# Mutating a minibinder against a four helix bundle protein

The target was a four helix bundle protein from Bacteria candidate phyla.

Target sequence: MATVRQFEDLLAWKKSRELVSKVYKAFSGCKDYGFRDQIQRASVSIMSNIAEGFESGTRQEFLNYLYIAKGSAGEVRAQLYAAFDIGYLNIETFKYLNGLATECSRLVASFIKSLKTSELSGLQHKKEKSKKELEREELDQHIKRILEDSKKQPPQTS

Starting binder: DDLLARLERLAKEYEIEFDDYGEVVGLTVQVDDDDDDIVFVTAELREPGDDDPEPYFAVQVRLSDLQ

A model of the two together, with the target as the first chain:
């Protein structure tokens, strides 16, 4: 049985969903309605853009949406600092929410990197072989390379 | 602790999953730089009657969550 069929199964989306739930809960008693509205909308934008990117159907469109989601995660992080500084959050709630938003940003950034480096893997499938034969050959090659790279050094930045 | 075998199983499951949408003409598996329990699978598909792959799927999952 396949492991992921929909955006609900993506790690970045799951984390963003958790963040949204906790942001709404943390600000439910906040009487600064303008501030509350801004941070709540920014948090929803993260999960919305991840889902839209997944459903877009092309690598470039997925990347475009993920960059927007990353920007929204940064916006939430900035607003959490502001909320803490002006006294809307105690230190424990701030640390908790900031941890969730930071993890959202990390997972989105890592996803962006994977999409960009998969273009550069170079083992282009295909040709006249059956898809099963091509997948097996590519998988074997890619796995060997992945294991080698994960032990030694980060990939190039370009 | 046989990461290669786990990744091979993952790729086979994704081949089966994506075959419902079209012929899988490209598939790449990558491991996260910082957490080797996080993997990415990308696939390109060919729809019936189309020479170029158009549908594109990319996922991000934990190996430890898979069963």

Every structure here was computed, and each effect on binding comes from a calculated interface score, not an experiment.

## The first strand and the binder's helix

The first step, D32L, gave a large predicted loss. Asp32, on the binder's first strand, had hydrogen-bonded to target Ser110, and with leucine the complex could not be modelled reliably. Leucine cannot accept a bond from a serine hydroxyl, which may explain the cost.

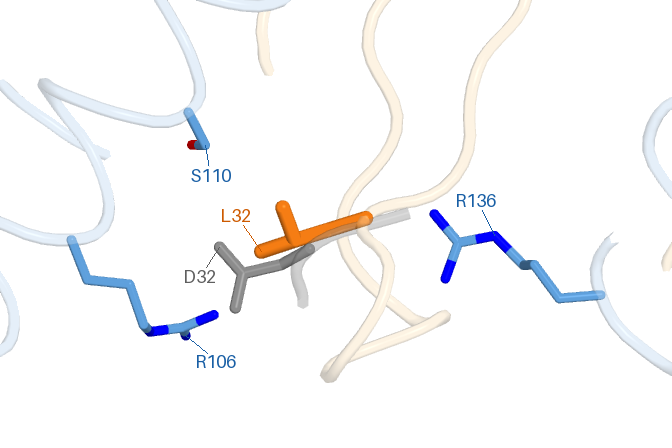
D32L near target Arg106, Ser110 and Arg136, with the old side chain gray, the new one orange and target residues blue. Only one of the repeated predictions is pictured each time, with dashes for its possible hydrogen bonds; only those that persist from model to model count as bonds in the text.

With A11Y+Q30S, predicted binding was reduced. Binder position 11, in the helix, had no stable contact either way. Gln30, on the first strand, had lain against target Ser114 and Ser118 and hydrogen-bonded to Thr117, whereas serine only grazed Ser114, and the binder shifted. Serine was probably too short, though the tyrosine may have contributed.

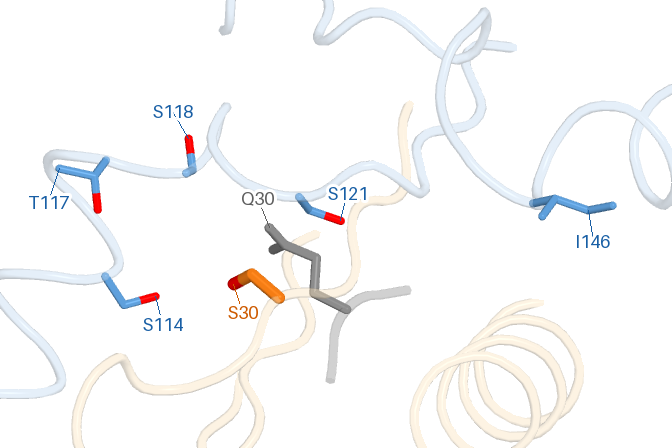
Q30S with target Ser114, Thr117, Ser118 and Ser121.

T28P+V61I was far inferior by the score, leaving no trustworthy placement. Binder Thr28, on the first strand, had rested on target Ser118, and Val61, on the third, on target Val4. Proline lacks the backbone NH used in strand pairing, making it the likelier culprit, but the mutations were not separated.

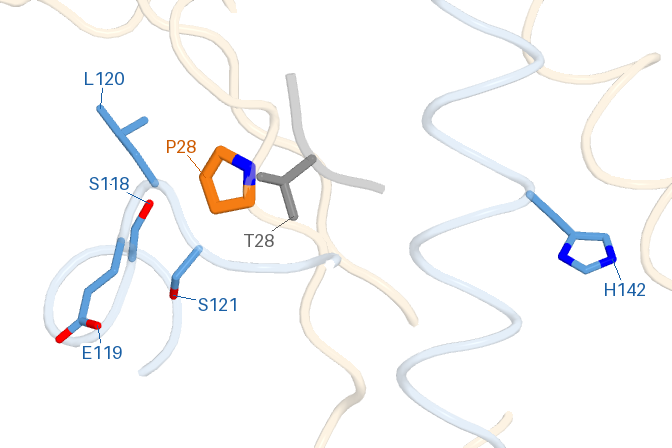
T28P with target Ser118, Glu119, Leu120 and Ser121.

The predicted effect of E15H+L27Y was negative. Binder position 15, in the helix, made no lasting contact before or after. On the first strand, Leu27 had only brushed target His125, while tyrosine formed a backbone hydrogen bond with it and packed against it and Leu139. However, binder Tyr14 lost its hydrogen bond to the backbone of target Val4, and Val61 lost its packing there, which may have outweighed the additions.

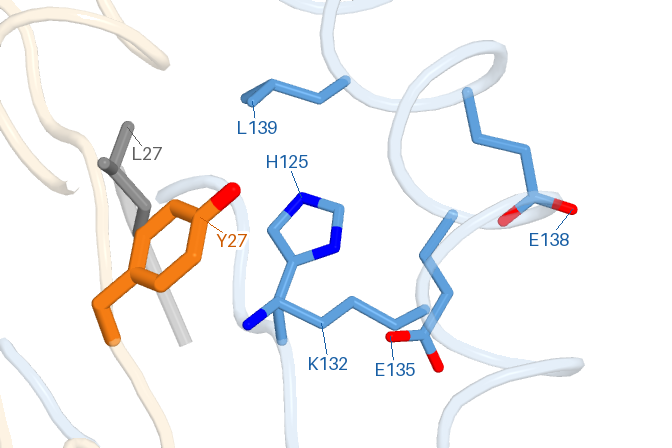
L27Y with target His125, Glu135, Glu138 and Leu139.

A11H+E17Q left predicted binding essentially unchanged, so the starting design remained the current lead. In the binder's helix, His11 reached target Leu123 and His125, bonding to the latter's backbone, where alanine had made no firm contact. Neutral Gln17 gave up the glutamate's salt bridge to target Arg5 and merely skimmed Ala2 and Val4. Binder Gln30 gained a bond to the target's Ser114 backbone, while Tyr14 lost its bond to Val4. These changes may have cancelled out.

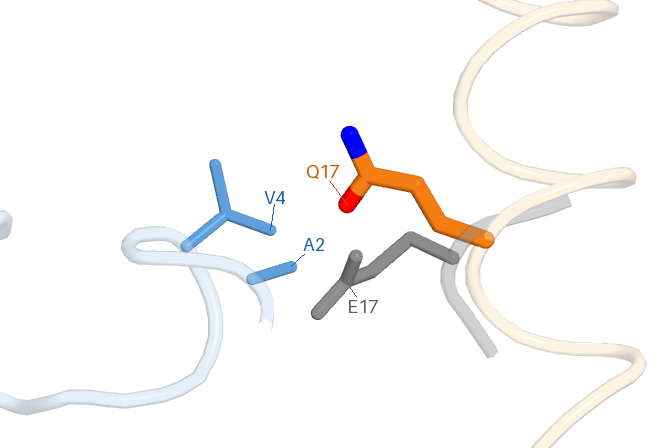
E17Q near target Ala2 and Val4, with the old binder superposed on the new pose.

## Across the sheet and its loops

T42W+V61Y brought a large predicted loss, with no dependable model of the complex. Thr42, on the binder's second strand, had sat against target Ser118, and Val61 against target Val4. Both compact residues became bulky aromatics, and either could have crowded the interface.

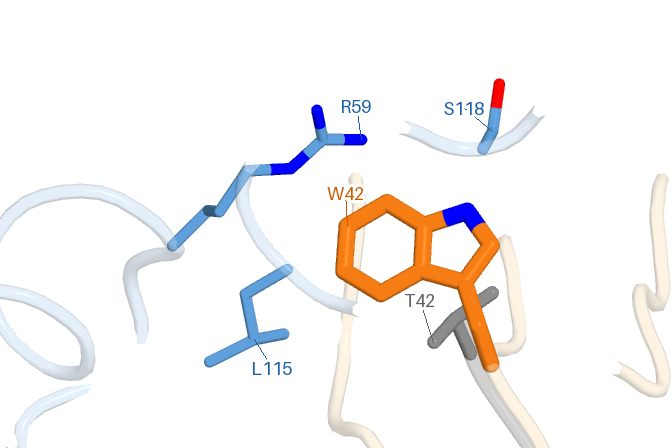
T42W with target Arg59, Leu115 and Ser118.

L27F+D33E was inferior by the score. Glu33, in a binder loop, kept the aspartate's salt bridge to target Lys113 and added packing. Phe27 formed a backbone bond with target His125, and Gln30 gained one to the Ser114 backbone. Yet the contacts of binder Tyr14 and Val61 with target Val4 suffered just as they had with Tyr27, suggesting that a ring at position 27 came at that site's expense.

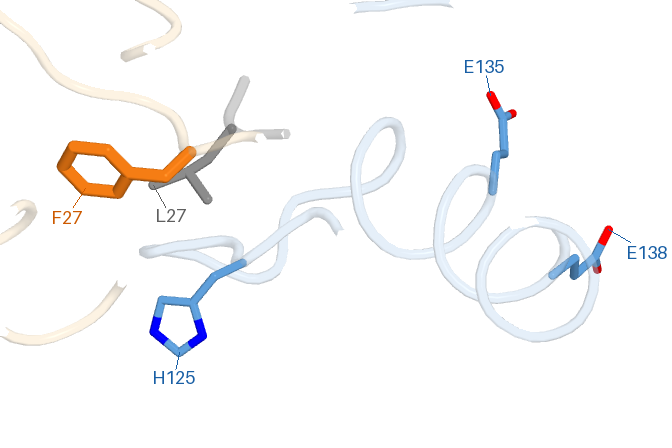
L27F with target His125, Glu135 and Glu138.

Predicted binding was sharply reduced by V31R+E54D, and the binder's position became uncertain. Val31, on its first strand, had no persistent target contact, and Glu54, in a loop, scarcely met target Gly57. The contacts did not explain the result, although a charged arginine might have disturbed the binder's own sheet.

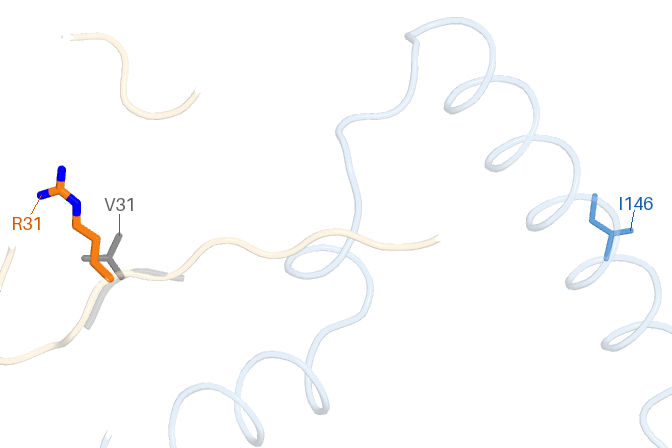
V31R near target Ile146.

For A11G+E54L the predicted effect was strongly negative, again without a credible pose. Neither binder residue had contributed much direct contact. Glycine tends to destabilize helices, which might have mattered at position 11, but the loop leucine could not be excluded.

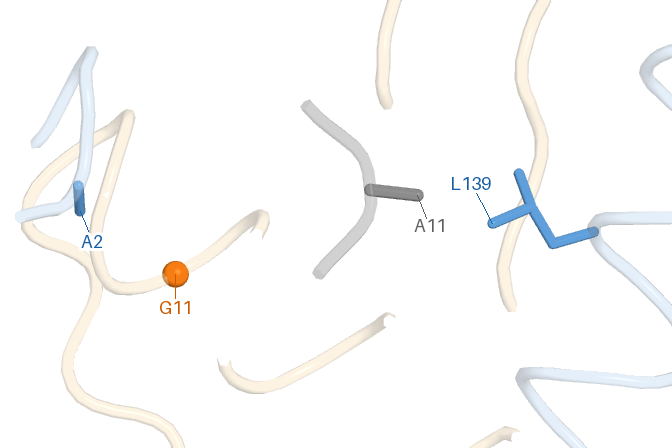
A11G near target Ala2 and Leu139, with the variant overlaid on the earlier design's pose.

V24N on its own produced a large predicted loss. Val24, in the loop before the binder's first strand, had no consistent target contact, yet the asparagine variant could not be placed with confidence. Perhaps the branched, nonpolar valine helped shape that loop.

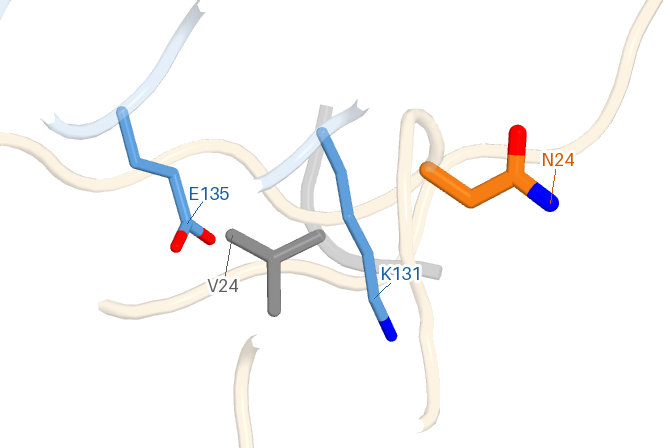
V24N near target Lys131 and Glu135, with the variant overlaid on the earlier design's pose.

T28L+D65M reduced predicted binding. Binder Leu28 still lay against target Ser118, as threonine had, and loop position 65 had no regular contact with either side chain. The binder shifted, however, and its Gln30 lost the hydrogen bond to target Thr117. The larger leucine may have displaced the strand, though it was not tested alone.

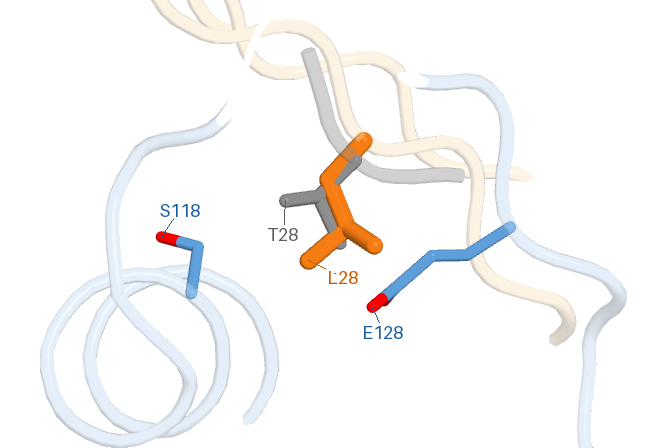
T28L with target Ser118 and Glu128, the old binder superposed on the new pose.

## The strands facing target Ser114 and Ser118

Q30Y was far inferior by the score and yielded no reliable complex. Binder Gln30 had fitted along target Ser114 and Ser118 while bonding to Thr117. Taken with the serine variant, this suggested that the site needed the reach and flexible amide of glutamine, which a rigid ring could not supply.

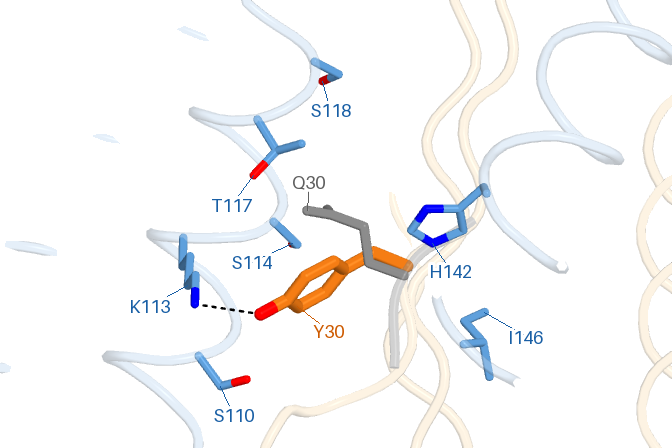
Q30Y with target Lys113, Ser114, Thr117 and Ser118.

The predicted effect of V24E was strongly negative, and the pose was again unresolved. Binder Val24 had no evident target contact to lose. That both a neutral amide and an acid fared so badly pointed to a structural role for the valine in its loop.

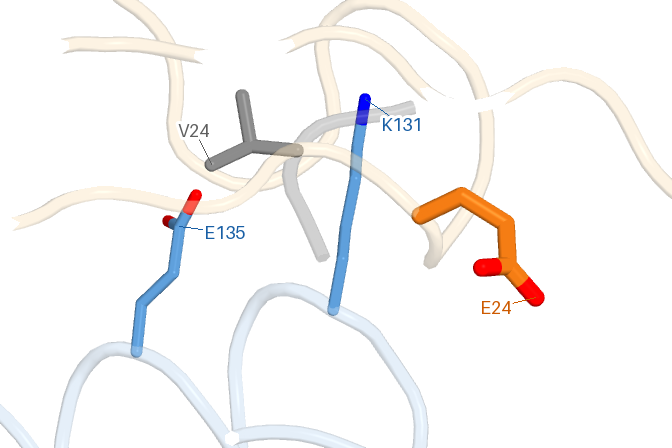
V24E near target Lys131 and Glu135, with the variant overlaid on the earlier design's pose.

T42V caused a large predicted loss, with no convincing placement of the binder. Valine has nearly the shape of the threonine that had rested on target Ser118, but lacks its hydroxyl. A small polar residue therefore seemed to matter here, although no hydrogen bond to the target accounted for it.

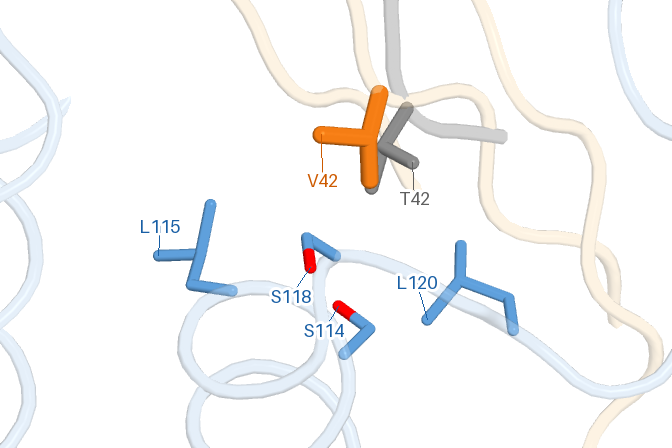
T42V with target Ser114, Leu115, Ser118 and Leu120.

## Around target Gly57 and Arg5

With E54Y, predicted binding was improved, and this variant became the current lead. The tyrosine, in the loop before the binder's third strand, made only glancing contact with target Gly57, as glutamate had. Binder Ala58 gained packing on target Leu115, so the benefit may have come indirectly from better seating of that strand. Removing the charge could not be assumed sufficient, since leucine had been part of a poorly scoring pair.

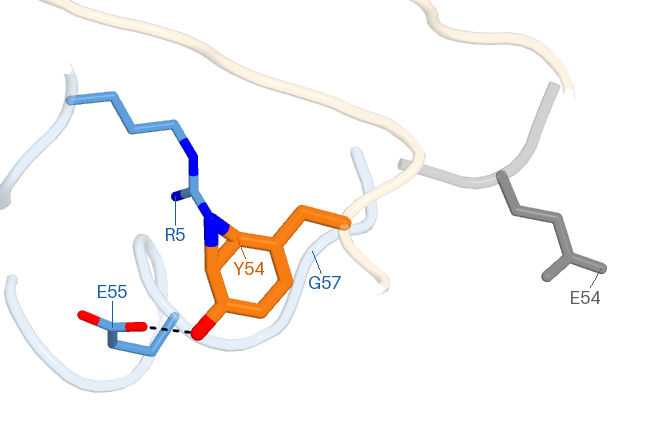
E54Y with target Arg5, Glu55 and Gly57, the old binder superposed on the new pose.

E17S+Y56F, added to E54Y, gave a predicted gain and was carried forward as the current lead. In the E54Y model, binder Glu17 no longer held any steady contact, whereas Ser17 hydrogen-bonded to target Thr3 and Arg5 and packed against Thr3. On the third strand, Phe56 kept the tyrosine's backbone bond to target Gly57 and its packing on Thr58, Arg59 and Leu115, so the hydroxyl appeared dispensable. Binder Ala58 lost its Leu115 contact. The serine's bonds offered a plausible explanation, but neither mutation was isolated.

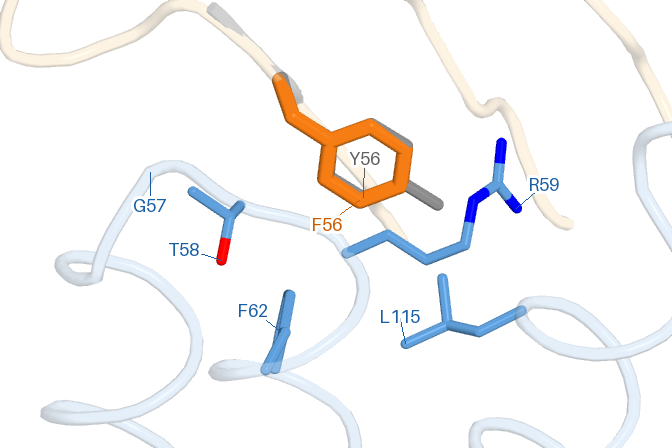
Y56F with target Gly57, Thr58, Arg59, Phe62 and Leu115.

## The sheet against target residues 107 to 121

Q30K sharply reduced predicted binding relative to the current lead. There, binder Gln30 had packed on target Ser114 and Ser118 and hydrogen-bonded to both Thr117 and Ser121. Lysine instead bonded to the Ser114 backbone and leaned on Leu120. The binder moved, its Glu15 and Leu27 left target His125, and the salt bridge from Glu15 to target Lys126 broke. Lysine has the reach, but only donates hydrogen bonds, so it probably could not replace an amide among these hydroxyls.

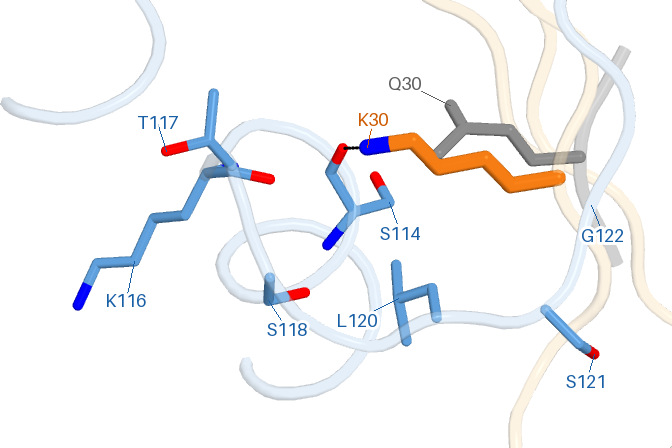
Q30K with target Ser114, Thr117, Ser118, Leu120 and Ser121.

I38L proved far inferior by the score. Ile38, on the binder's second strand, had packed on target Leu11, while leucine met target Leu107 instead. Binder Asp35 gained a salt bridge to target Arg106 and Tyr54 settled on Gly57, but Glu15 lost its hold on target His125 and Lys126, and Leu27 lost its backbone bond to Lys126. Moving the side chain's branch point apparently had consequences far across the interface.

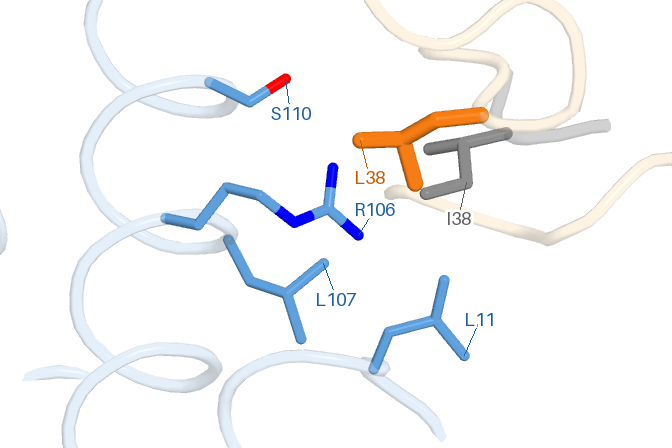
I38L with target Leu11, Arg106, Leu107 and Ser110.

F40N led to a large predicted loss and no well-defined complex. Phe40, on the binder's second strand, had covered target Ser110, Phe111 and Ser114. A small polar asparagine presumably could not replace that broad ring against the helix surface.

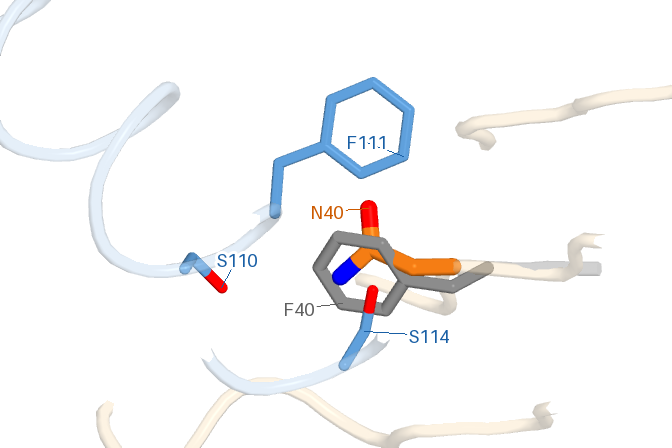
F40N with target Ser110, Phe111 and Ser114, the variant overlaid on the earlier design's pose.

## The resulting interface

The best design overall carried E17S+E54Y+Y56F. It was far superior to the start by the score, and its interface was predicted with confidence.

Final binder: DDLLARLERLAKEYEISFDDYGEVVGLTVQVDDDDDDIVFVTAELREPGDDDPYPFFAVQVRLSDLQ

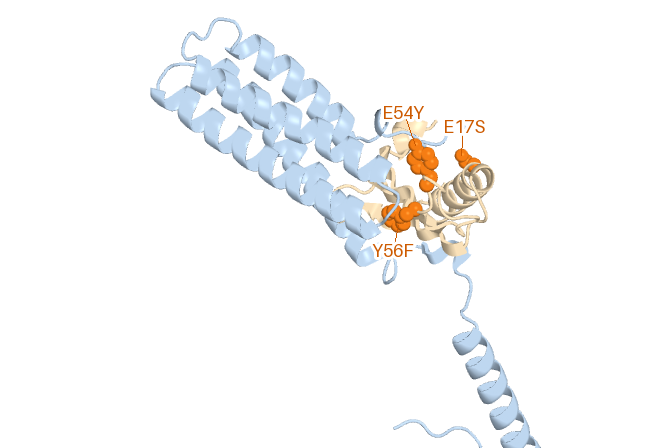
The whole final complex, with the target pale blue, the binder pale orange and side chains that differ from the start as orange spheres.

Against the target helix from Leu107 to Ser118, the predictions favored a nonpolar patch with a polar border. Binder Phe40 covered target Phe111, and Ile38 sat beside it on target Leu11. Around them, single mutations supported an amide at binder position 30, an acid at 32 and a small hydroxyl-bearing residue at 42.

Near target Gly57, the predictions favored aromatics, with tyrosine at binder position 54 and phenylalanine at 56. At the target's N-terminus, they favored Ser17 bonding to Thr3 and Arg5, although Ser17 and Phe56 were supported only as a pair. Binder Tyr14 and Val61 held target Val4, and Gln60 bonded to the target backbone at Leu11, Ala12 and Leu107. In the final model, the binder's first strand also paired with the target between Leu123 and Glu128, with binder Glu15 bridging to Lys126 and Val24 now packing on it.

The predictions argued against polar replacements for binder Val24 or Phe40, any tested substitute for Gln30, and even the conservative-looking T42V and I38L. Less certainly, because they came in pairs, they disfavored rings at 27, proline or leucine at 28 and larger residues at 61. New contacts were of little predicted value when they came with the loss of those at target Val4, or at His125 and Lys126.